# Tuning a nanobody against an archaeal SWIM-type protein

How do you grip a surface that is both oily and positively charged? That is the problem posed by this site on a SWIM-type domain-containing protein from a Thermoprotei archaeon. Its helices mix leucine and valine with lysine and arginine, whose long hydrocarbon stems end in charges that need water or a polar partner.

The target sequence, possibly a single domain of the protein: MEREACTTLSQISEDALRLALAKLRARFRGKSKAWLKRCAKRLKDVQRVDVDSWAVKGRPELGDRYPSYLVRVIDGRYRCSCHSPYRPYAAKRRRSVCSHVGSVVLYRLVKRLGGLGDA

The starting binder, a 124-residue nanobody: QVQLVESGGGLVQTGDSLRLSCAASGRTFSLDIMGWFRQAPGKERELVAAIDTGTGSPYYADFAKGRFTISRDNAKNMLYLRMSSLKPEDTAVYYCAAISWLDSLTVTDLKTYWGQGTQVTVSS

Predicted complex (target, then binder):
């Protein structure tokens, strides 16, 4: 597995990150400014672990209860381990995107703007 | 899905200007960002300029600021890069690129589309 820790906020211009965040907000309408800030704070904690999977380090200060979260793409849709497959995703939450997923989406957009392709 | 075709590359002299064009076709309504990347021999592909397709706000790499202008014609689905004050270090294959959300309302993947590239060569 290739290392991907080098693709963090420090490797892109502030303008590229602002563009990426604006696009994230436009895509996930209804998400708060605080949610966007959480996505940005998690950016350094995202690591690709398989072709369609990313690990996101857990942060107690962001409300996390586990040391790590797995985000996967299944059938073109993001899934996060914070939504257990053995606990039904509540109907009002099925359109609610967690900041772990948001951070992975942001990470991928930032990587593409840096010219490194999909990570 | 989406096809991108670049044109306008060629051989020019230091100090010349050149305009690259990119025609986008297919399901272009889903495109969120369009941009130009370049790759010189033995170097990694790097962003030159990008534009927000909704607001028209541009973004430029440091080496492009003041010399290059990205623009878009929404009605024609055309993306342009006007390059002025060209230098030998601008010699590269220039690629048009577009980034879109795949689909779905709440959780989607990103898709990047690439053109075939157009060669720009700047002689001393």
């Amino acid at each position: 597995m290739e290392r991907e820790a080098c693709t963090t906020l420090s490797q892109i211009s502030e303008d590229a990150l602002r563009l990426a965040l604006a696009k994230l907000r436009a895509r996930f309408r209804g998400k708060s400014k605080a949610w966007l800030k959480r996505c940005a704070k998690r950016l350094k904690d995202v690591q690709r672990v398989d072709v369609d999977s990313w690990a996101v380090k857990g942060r107690p200060e962001l409300g996390d209860r586990y040391p790590s979260y797995l985000v996967r793409v299944i059938d073109g849709r993001y899934r996060c381990s914070c939504h257990s497959p053995y606990r039904p995703y509540a109907a009002k939450r099925r359109r609610s995107v967690c900041s772990h997923v948001g951070s992975v989406v942001l990470y991928r957009l930032v990587k593409r703007l840096g010219g490194l392709g999909d990570a | 899905q989406v096809q991108l075709v670049e044109s306008g590359g060629g051989l020019v002299q230091t100090g010349d200007s050149l305009r690259l064009s990119c025609a986008a076709s297919g399901r272009t309504f889903s495109l969120d960002i369009m941009g130009w990347f370049r790759q010189a021999p033995g170097k990694e592909r790097e962003l030159v300029a990008a534009i927000d397709t909704g607001t028209g706000s541009p973004y430029y790499a440091d080496f492009a600021k003041g010399r290059f202008t990205i623009s878009r014609d929404n009605a024609k689905n055309m993306l342009y890069l006007r390059m002025s004050s060209l230098k030998p270090e601008d010699t590269a294959v220039y690629y048009c690129a577009a980034i879109s959300w795949l689909d779905s309302l709440t959780v989607t993947d990103l898709k990047t589309y690439w053109g075939q590239g157009t060669q720009v060569t700047v002689s001393s």

Every structure and binding change here is a computer model's prediction, and none has been measured. Residues are numbered sequentially along each chain, without an antibody numbering scheme. Each variant makes one or two swaps in the reference, meaning the best design so far, and swaps always refer to the nanobody.

1. How should the Asp52Ala and Thr108His variant rank against the reference? Below it, by prediction. In the starting design, Asp52 in CDR2 packs on the target's Leu19 and Lys23 and forms a salt bridge with that lysine, while Thr108 in CDR3 hydrogen-bonds to the target's Arg27. The variant cannot be placed reliably. Alanine has no charge to offer the lysine, a plausible cost, but either swap could be responsible.

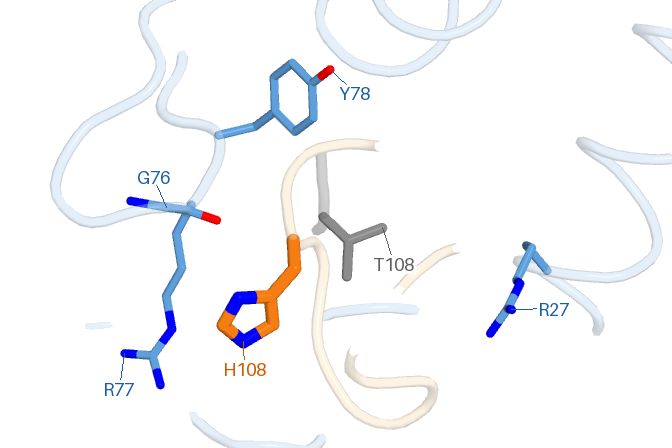
Thr108His near the target's Arg27, Gly76, Arg77 and Tyr78, with the old side chain gray, the new one orange and target residues blue. Throughout, dashed lines are the polar contacts of just the one model drawn; the description keeps to bonds found in a majority of the models.

2. Does Ile33Met improve binding, or is it a liability? It's a predicted liability. Ile33 in CDR1 rests against the target's Leu19, Lys23 and Leu113, and with methionine the binding geometry becomes uncertain. Both side chains are hydrophobic, so isoleucine's compact, branched shape may matter here.

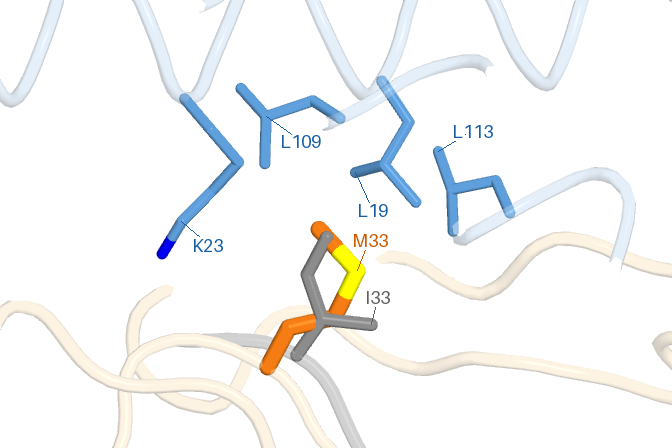
Ile33Met with the target's Leu19, Lys23, Leu109 and Leu113.

3. Does pairing Trp101Asp with Leu105Glu reduce affinity for the target? Yes, predicted affinity falls. In CDR3, Trp101 lies against the target's Arg27 and Val105, while Leu105 only grazes that arginine. Adding acids near an arginine sounds attractive, yet no convincing complex emerges. The lost ring surface may outweigh any attraction, though the swaps are not tested separately.

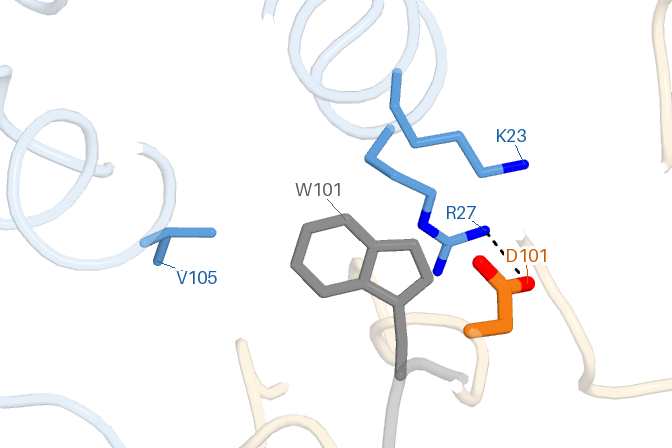
Trp101Asp beside the target's Lys23, Arg27 and Val105.

4. Where does a variant with Thr108Trp and Lys111Trp rank? The model puts it below the reference. These CDR3 swaps replace Thr108, which hydrogen-bonds to the target's Arg27, and Lys111, which brushes the target's Arg112. The large rings may be hard to accommodate, but without a dependable structure that remains a guess.

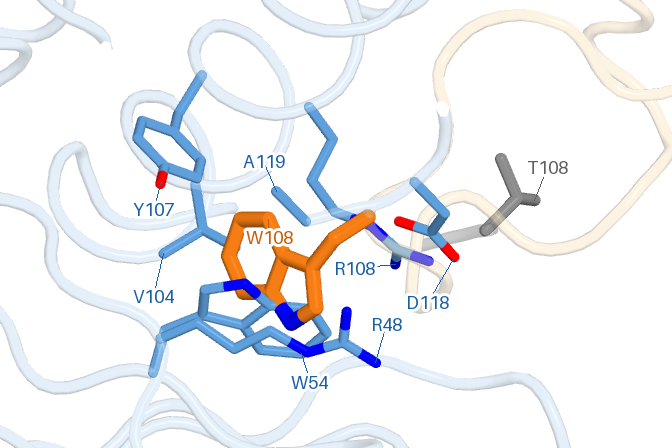
Thr108Trp, with the variant laid onto the earlier design's pose, shown with target residues including Trp54, Tyr107 and Arg108.

5. Do Leu105Gln and Leu110Trp help binding or hurt it? They bring a large predicted improvement, and both are carried forward. In CDR3, Leu110 packs on the target's Leu109 and makes a backbone hydrogen bond to its Arg112. Trp110 keeps these contacts, spreads onto the target's Lys23, Val105, Arg108 and Arg112, and hydrogen-bonds to the backbone of that valine. The nanobody's Asp32 also gains salt bridges to the target's Lys23 and Arg27, while Thr108 lets go of Arg27. Gln105 merely skims the target's Arg77, so tryptophan is the likelier contributor, though the swaps arrive together.

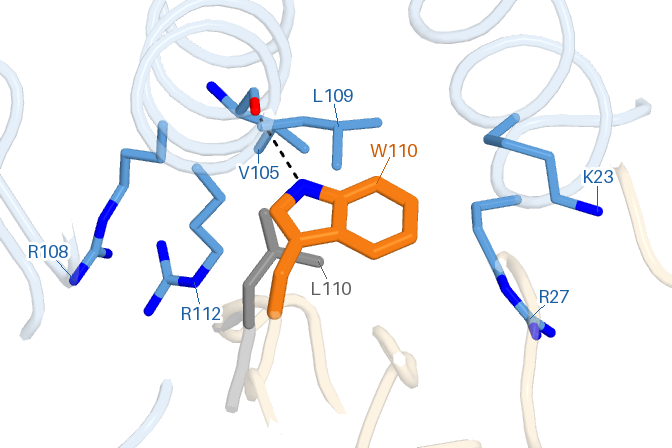
Leu110Trp among the target's Lys23, Val105, Arg108, Leu109 and Arg112.

6. Does Trp110Tyr lower affinity? Yes, the computed drop is steep. Tyrosine retains the contacts with the target's Leu109 and Arg112 but loses those with Lys23, Val105 and Arg108, including the bond to the valine's backbone. The nanobody's Asp32 also parts from the target's Arg27. Aromaticity alone appears insufficient: tryptophan's broader ring and its NH donor probably both count.

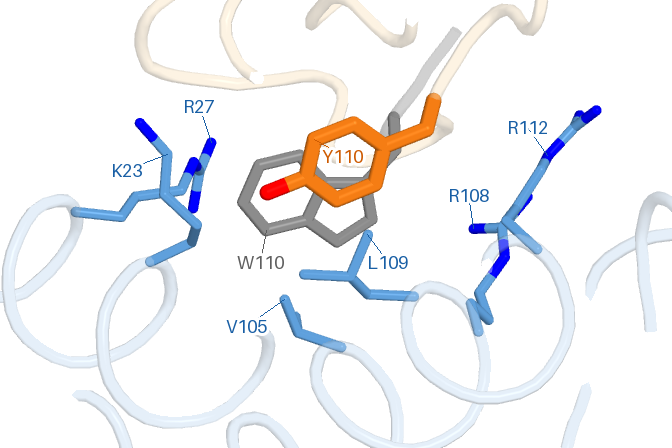
Tyrosine in place of Trp110, with the target's Lys23, Val105, Arg108, Leu109 and Arg112.

7. How does the Ile99Val and Thr112Asp variant compare with the reference? It is predicted to rank far below. At opposite ends of CDR3, Ile99 packs on the target's Leu109 and Thr112 hydrogen-bonds to the target's Arg112. Valine trims the hydrophobic surface, and aspartate could in principle pair with the arginine, but the model finds no trustworthy arrangement. Neither swap can be singled out.

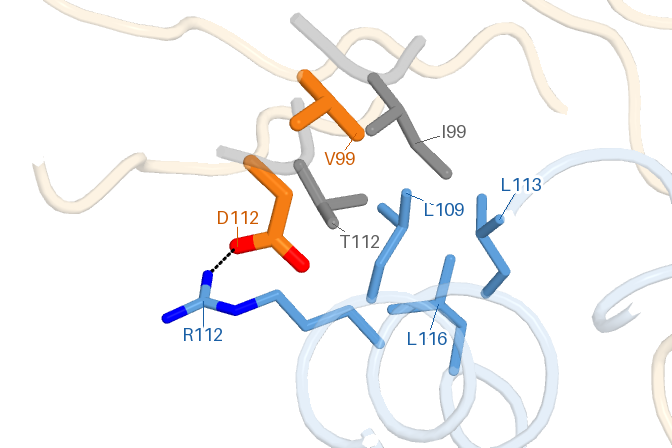
Ile99Val and Thr112Asp near the target's Leu109, Arg112, Leu113 and Leu116.

8. Is Asp52Tyr an improvement or a liability? A severe liability, in the prediction. Asp52 touches the target's Leu19 and pairs with its Lys23, whereas the tyrosine variant has no well-defined binding mode. Alanine here, in the first variant, also accompanied a decline, which suggests that the negative charge is valuable.

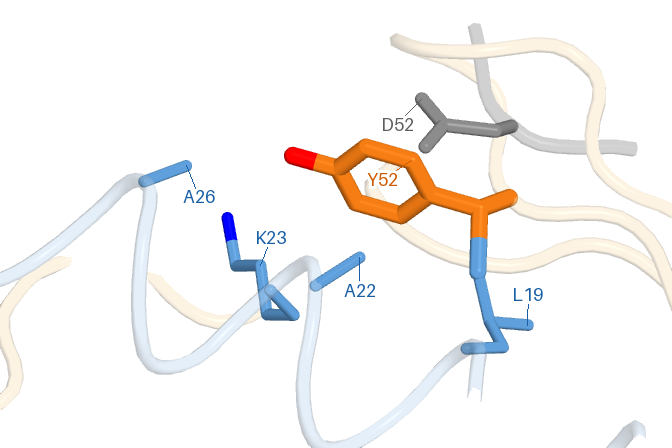
Asp52Tyr facing the target's Leu19, Ala22, Lys23 and Ala26.

9. Does Asp32Trp weaken binding? Yes, it is expected to weaken it greatly. Asp32 in CDR1 packs on the target's Lys23, hydrogen-bonds to it through the backbone, and forms salt bridges with both Lys23 and Arg27. With tryptophan, the placement is in doubt. A bulky neutral ring seems a poor substitute for a small acid serving these positive charges.

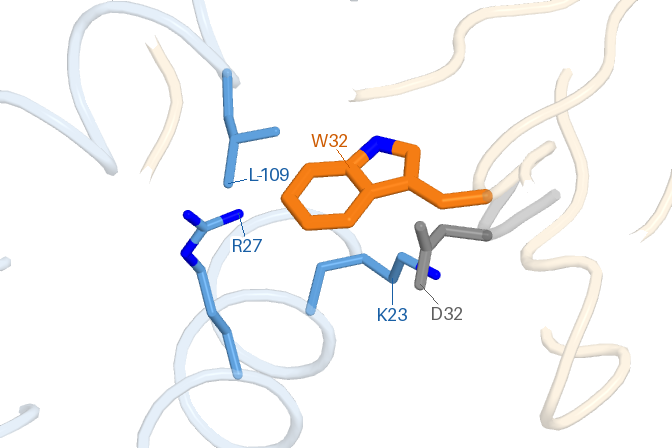
Asp32Trp with the target's Lys23, Arg27 and Leu109.

10. How should Ser57Ile with Thr106Ser be ranked? Far below the reference, according to the model. Neither Ser57 in CDR2 nor Thr106 in CDR3 has a consistent contact with the target, yet the variant cannot be positioned with any certainty. The contacts do not explain this result.

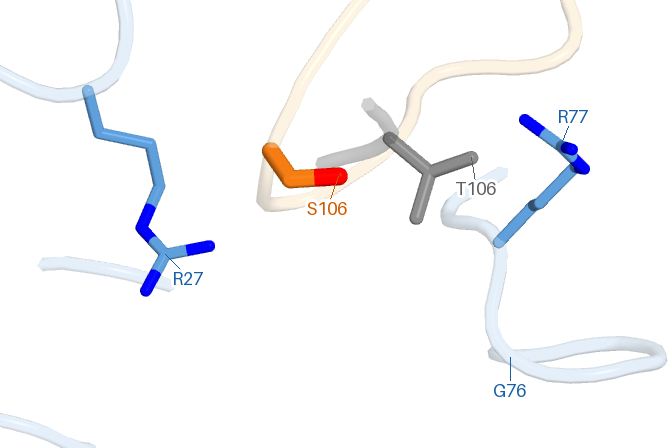
Thr106Ser and the target's Arg27, Gly76 and Arg77.

11. Do Gly54Leu and Thr112Met improve binding? No, they are a major computed liability. Gly54 in CDR2 just reaches the target's Lys23, and leucine finds no lasting contact. Met112 gives up threonine's hydrogen bond to the target's Arg112 and only brushes it. The salt bridge from the nanobody's Asp32 to the target's Arg27 also goes. Losing the hydroxyl may matter, as may losing glycine's backbone freedom.

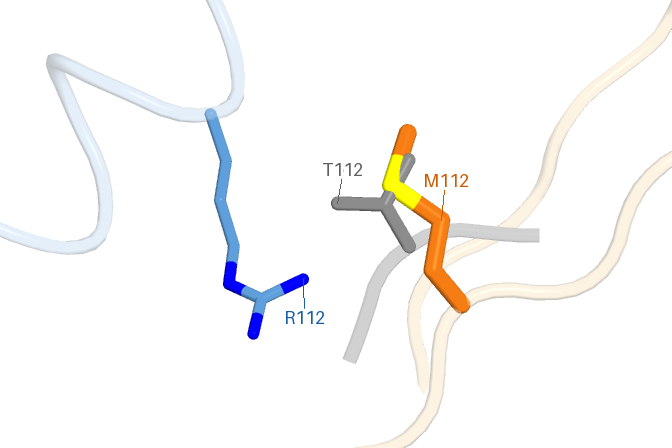
Thr112Met next to the target's Arg112.

12. Does Thr108Pro reduce affinity? No, predicted affinity rises, and this variant becomes the reference. By this stage, Thr108 meets the target through a backbone hydrogen bond to Tyr78. Proline keeps that link, adds another to the target's Arg108, and packs on its Val73, Gly76 and Tyr78. The nanobody's Val107 also reaches the target's Val73, and Asp103 takes over from Asp32 in pairing with the target's Arg27. Closer packing against this edge of the site probably explains the gain.

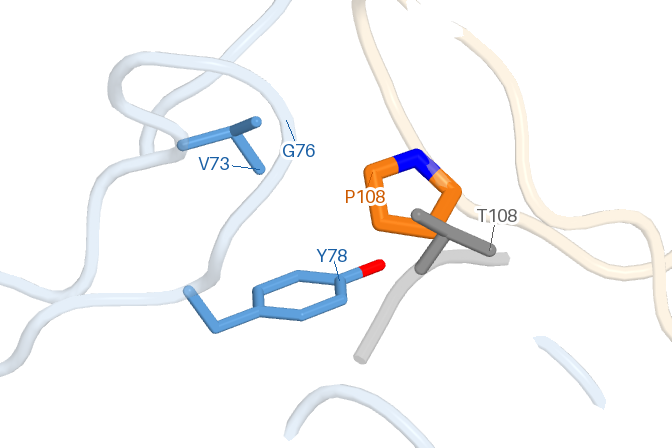
Thr108Pro against the target's Val73, Gly76 and Tyr78.

13. Where does the Ser57Thr and Pro108Gln variant stand? Above the reference in the modelled ranking, so both swaps are kept. Position 57 has no regular target contact with either residue. Gln108 leaves the target's Val73, packs on its Arg77 and Tyr78, and hydrogen-bonds to the backbone at Gly76 and Tyr78. Unlike proline, glutamine has NH donors, which may suit exposed backbone. The target's Arg27 trades the nanobody's Asp103 for Asp32 and gains a bond to the Ser30 backbone. Glutamine has the more visible role, but its effect is not isolated.

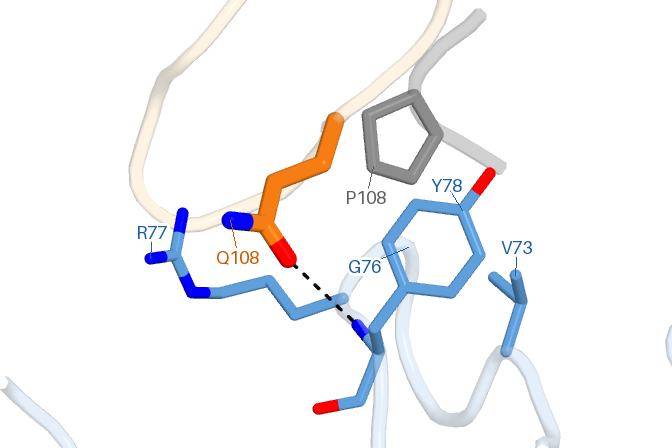
Pro108Gln alongside the target's Val73, Gly76, Arg77 and Tyr78.

14. Are Ile33Leu and Trp110Arg a benefit or a liability? The model rates them a serious liability. Ile33 now packs on the target's Leu19, Lys23, Leu109 and Leu113, and Trp110 covers the helix from the target's Val105 to Arg112. The variant yields no credible complex. Arginine would bring positive charge close to the target's own arginines, a likely penalty, although leucine's different branching could contribute.

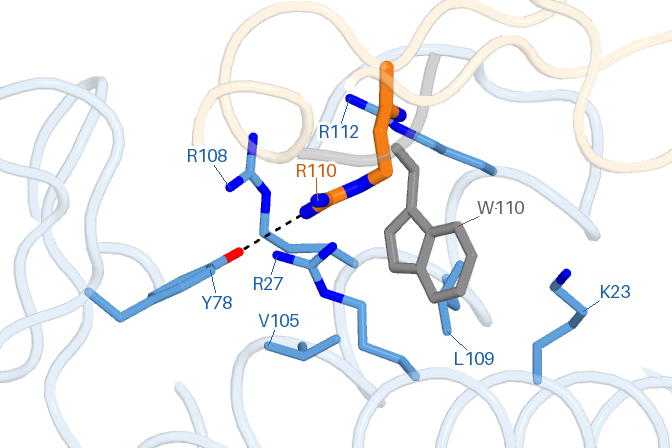
Trp110Arg amid the target's Lys23, Val105, Arg108, Leu109 and Arg112.

15. Does combining Tyr59Ala with Gln108Pro cost affinity? No, computed affinity seems steady, and the reference stays. Ala59 in CDR2 still touches the target's Asp15 and Leu19, as tyrosine does. Pro108 regains the target's Val73 but gives up its Arg77 and the hydrogen bond to Gly76. Elsewhere, the nanobody's Ser30 and Asp32 release the target's Arg27, while Tyr60 bonds to the target's Ser13 and Ile99 reaches its Leu113. The gains and losses may cancel.

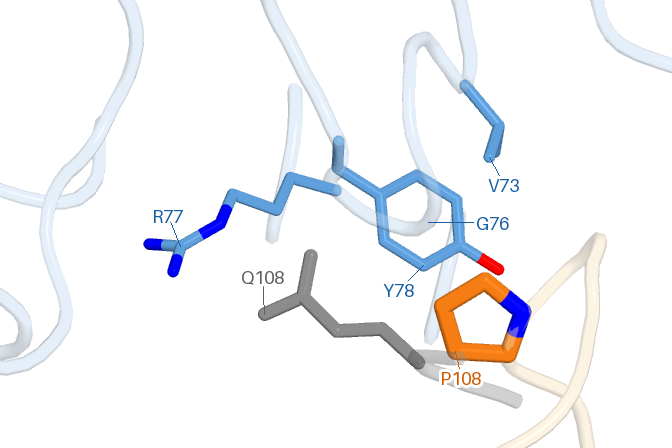
Gln108Pro with the target's Val73, Gly76, Arg77 and Tyr78.

16. How should Ser30Arg rank? About level with the reference, by prediction, and it is not adopted. This CDR1 position hydrogen-bonds to the target's Arg27 through its backbone, both before and after the swap. That is probably why such a different side chain is tolerated.

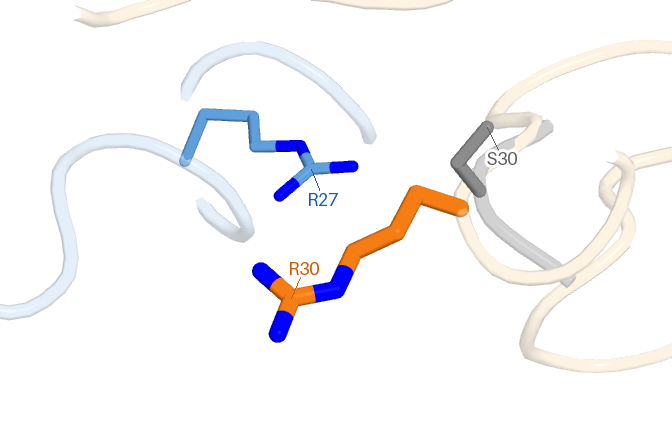
Ser30Arg near the target's Arg27.

17. Do Asp103Glu and Thr112Gly help or hinder binding? They hinder it badly in the model. Asp103 in CDR3 now forms a salt bridge with the target's Arg77, but the longer glutamate settles on no partner. Gly112 loses the hydrogen bond to the target's Arg112. The nanobody's Gln108 also loses its bond to the target's Tyr78 backbone, and new bonds from Gln105 and Asp109 apparently fail to compensate. Either swap could account for the decline.

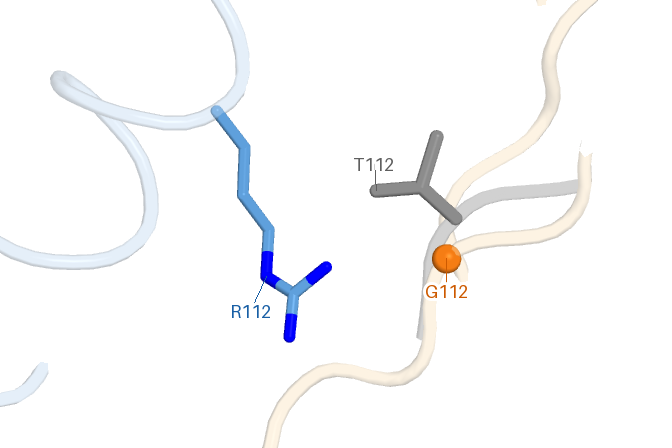
Thr112Gly beside the target's Arg112.

18. Does Trp101Met reduce affinity? Yes, predicted affinity falls sharply. Trp101 packs on the target's Arg27, Phe28 and Val105, while methionine keeps only Arg27. The nanobody's Asp103 also loses its salt bridge to the target's Arg77, and Ser30 its bond to Arg27. Taken with the earlier aspartate variant, this suggests a need for a broad, flat ring.

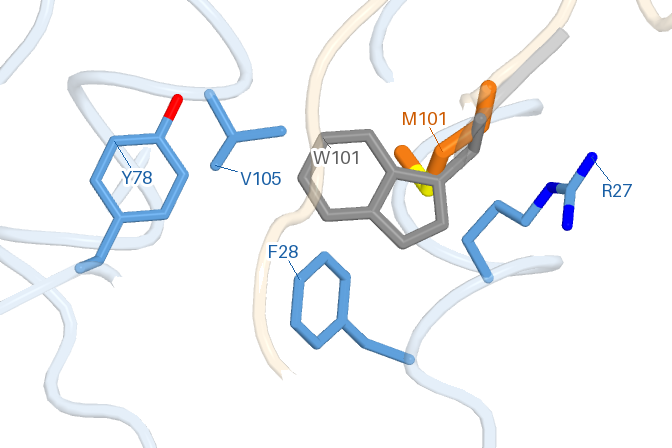
Trp101Met with the target's Arg27, Phe28, Tyr78 and Val105.

The best design overall is variant 13, which differs from the start by Ser57Thr, Leu105Gln, Thr108Gln and Leu110Trp. It is predicted to bind far better than the starting nanobody, and the model is confident in its interface.

Its sequence: QVQLVESGGGLVQTGDSLRLSCAASGRTFSLDIMGWFRQAPGKERELVAAIDTGTGTPYYADFAKGRFTISRDNAKNMLYLRMSSLKPEDTAVYYCAAISWLDSQTVQDWKTYWGQGTQVTVSS

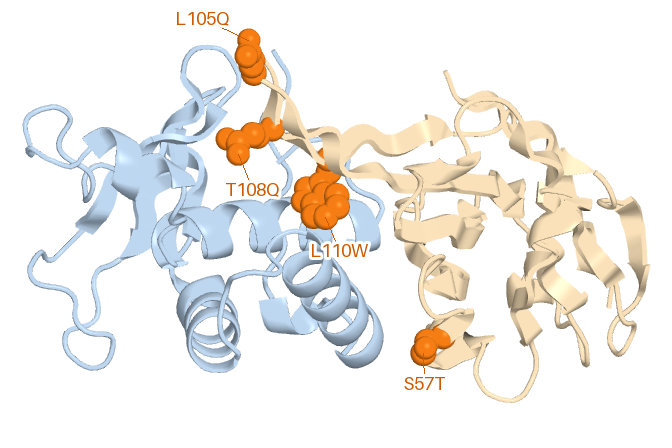
The whole final complex, with the target pale blue, the nanobody pale orange and side chains that differ from the start as orange spheres.

So what does this target want? The predictions favor a shaped hydrophobic core, with tryptophan at nanobody position 110 against the target's Val105, Arg108, Leu109 and Arg112, and another at 101 over the target's Arg27, Phe28 and Val105. They favor isoleucine at 33 against the target's leucines.

Around that core, they favor aspartates at nanobody positions 32 and 52, facing the target's Lys23 and Arg27. Glutamine or proline at 108 suits the region around the target's Tyr78. Asp103 and Thr112, which hold the target's Arg77 and Arg112, look worth keeping too, though they are only changed alongside other residues. Position 30, and perhaps 59, appears more forgiving.

The predictions argue against shrinking either tryptophan or putting a charge in its place, and against replacing the aspartates at 32 and 52 with bulky neutral rings. They also suggest caution with swaps that look conservative, since keeping a side chain aromatic or hydrophobic does not guarantee that it still fits.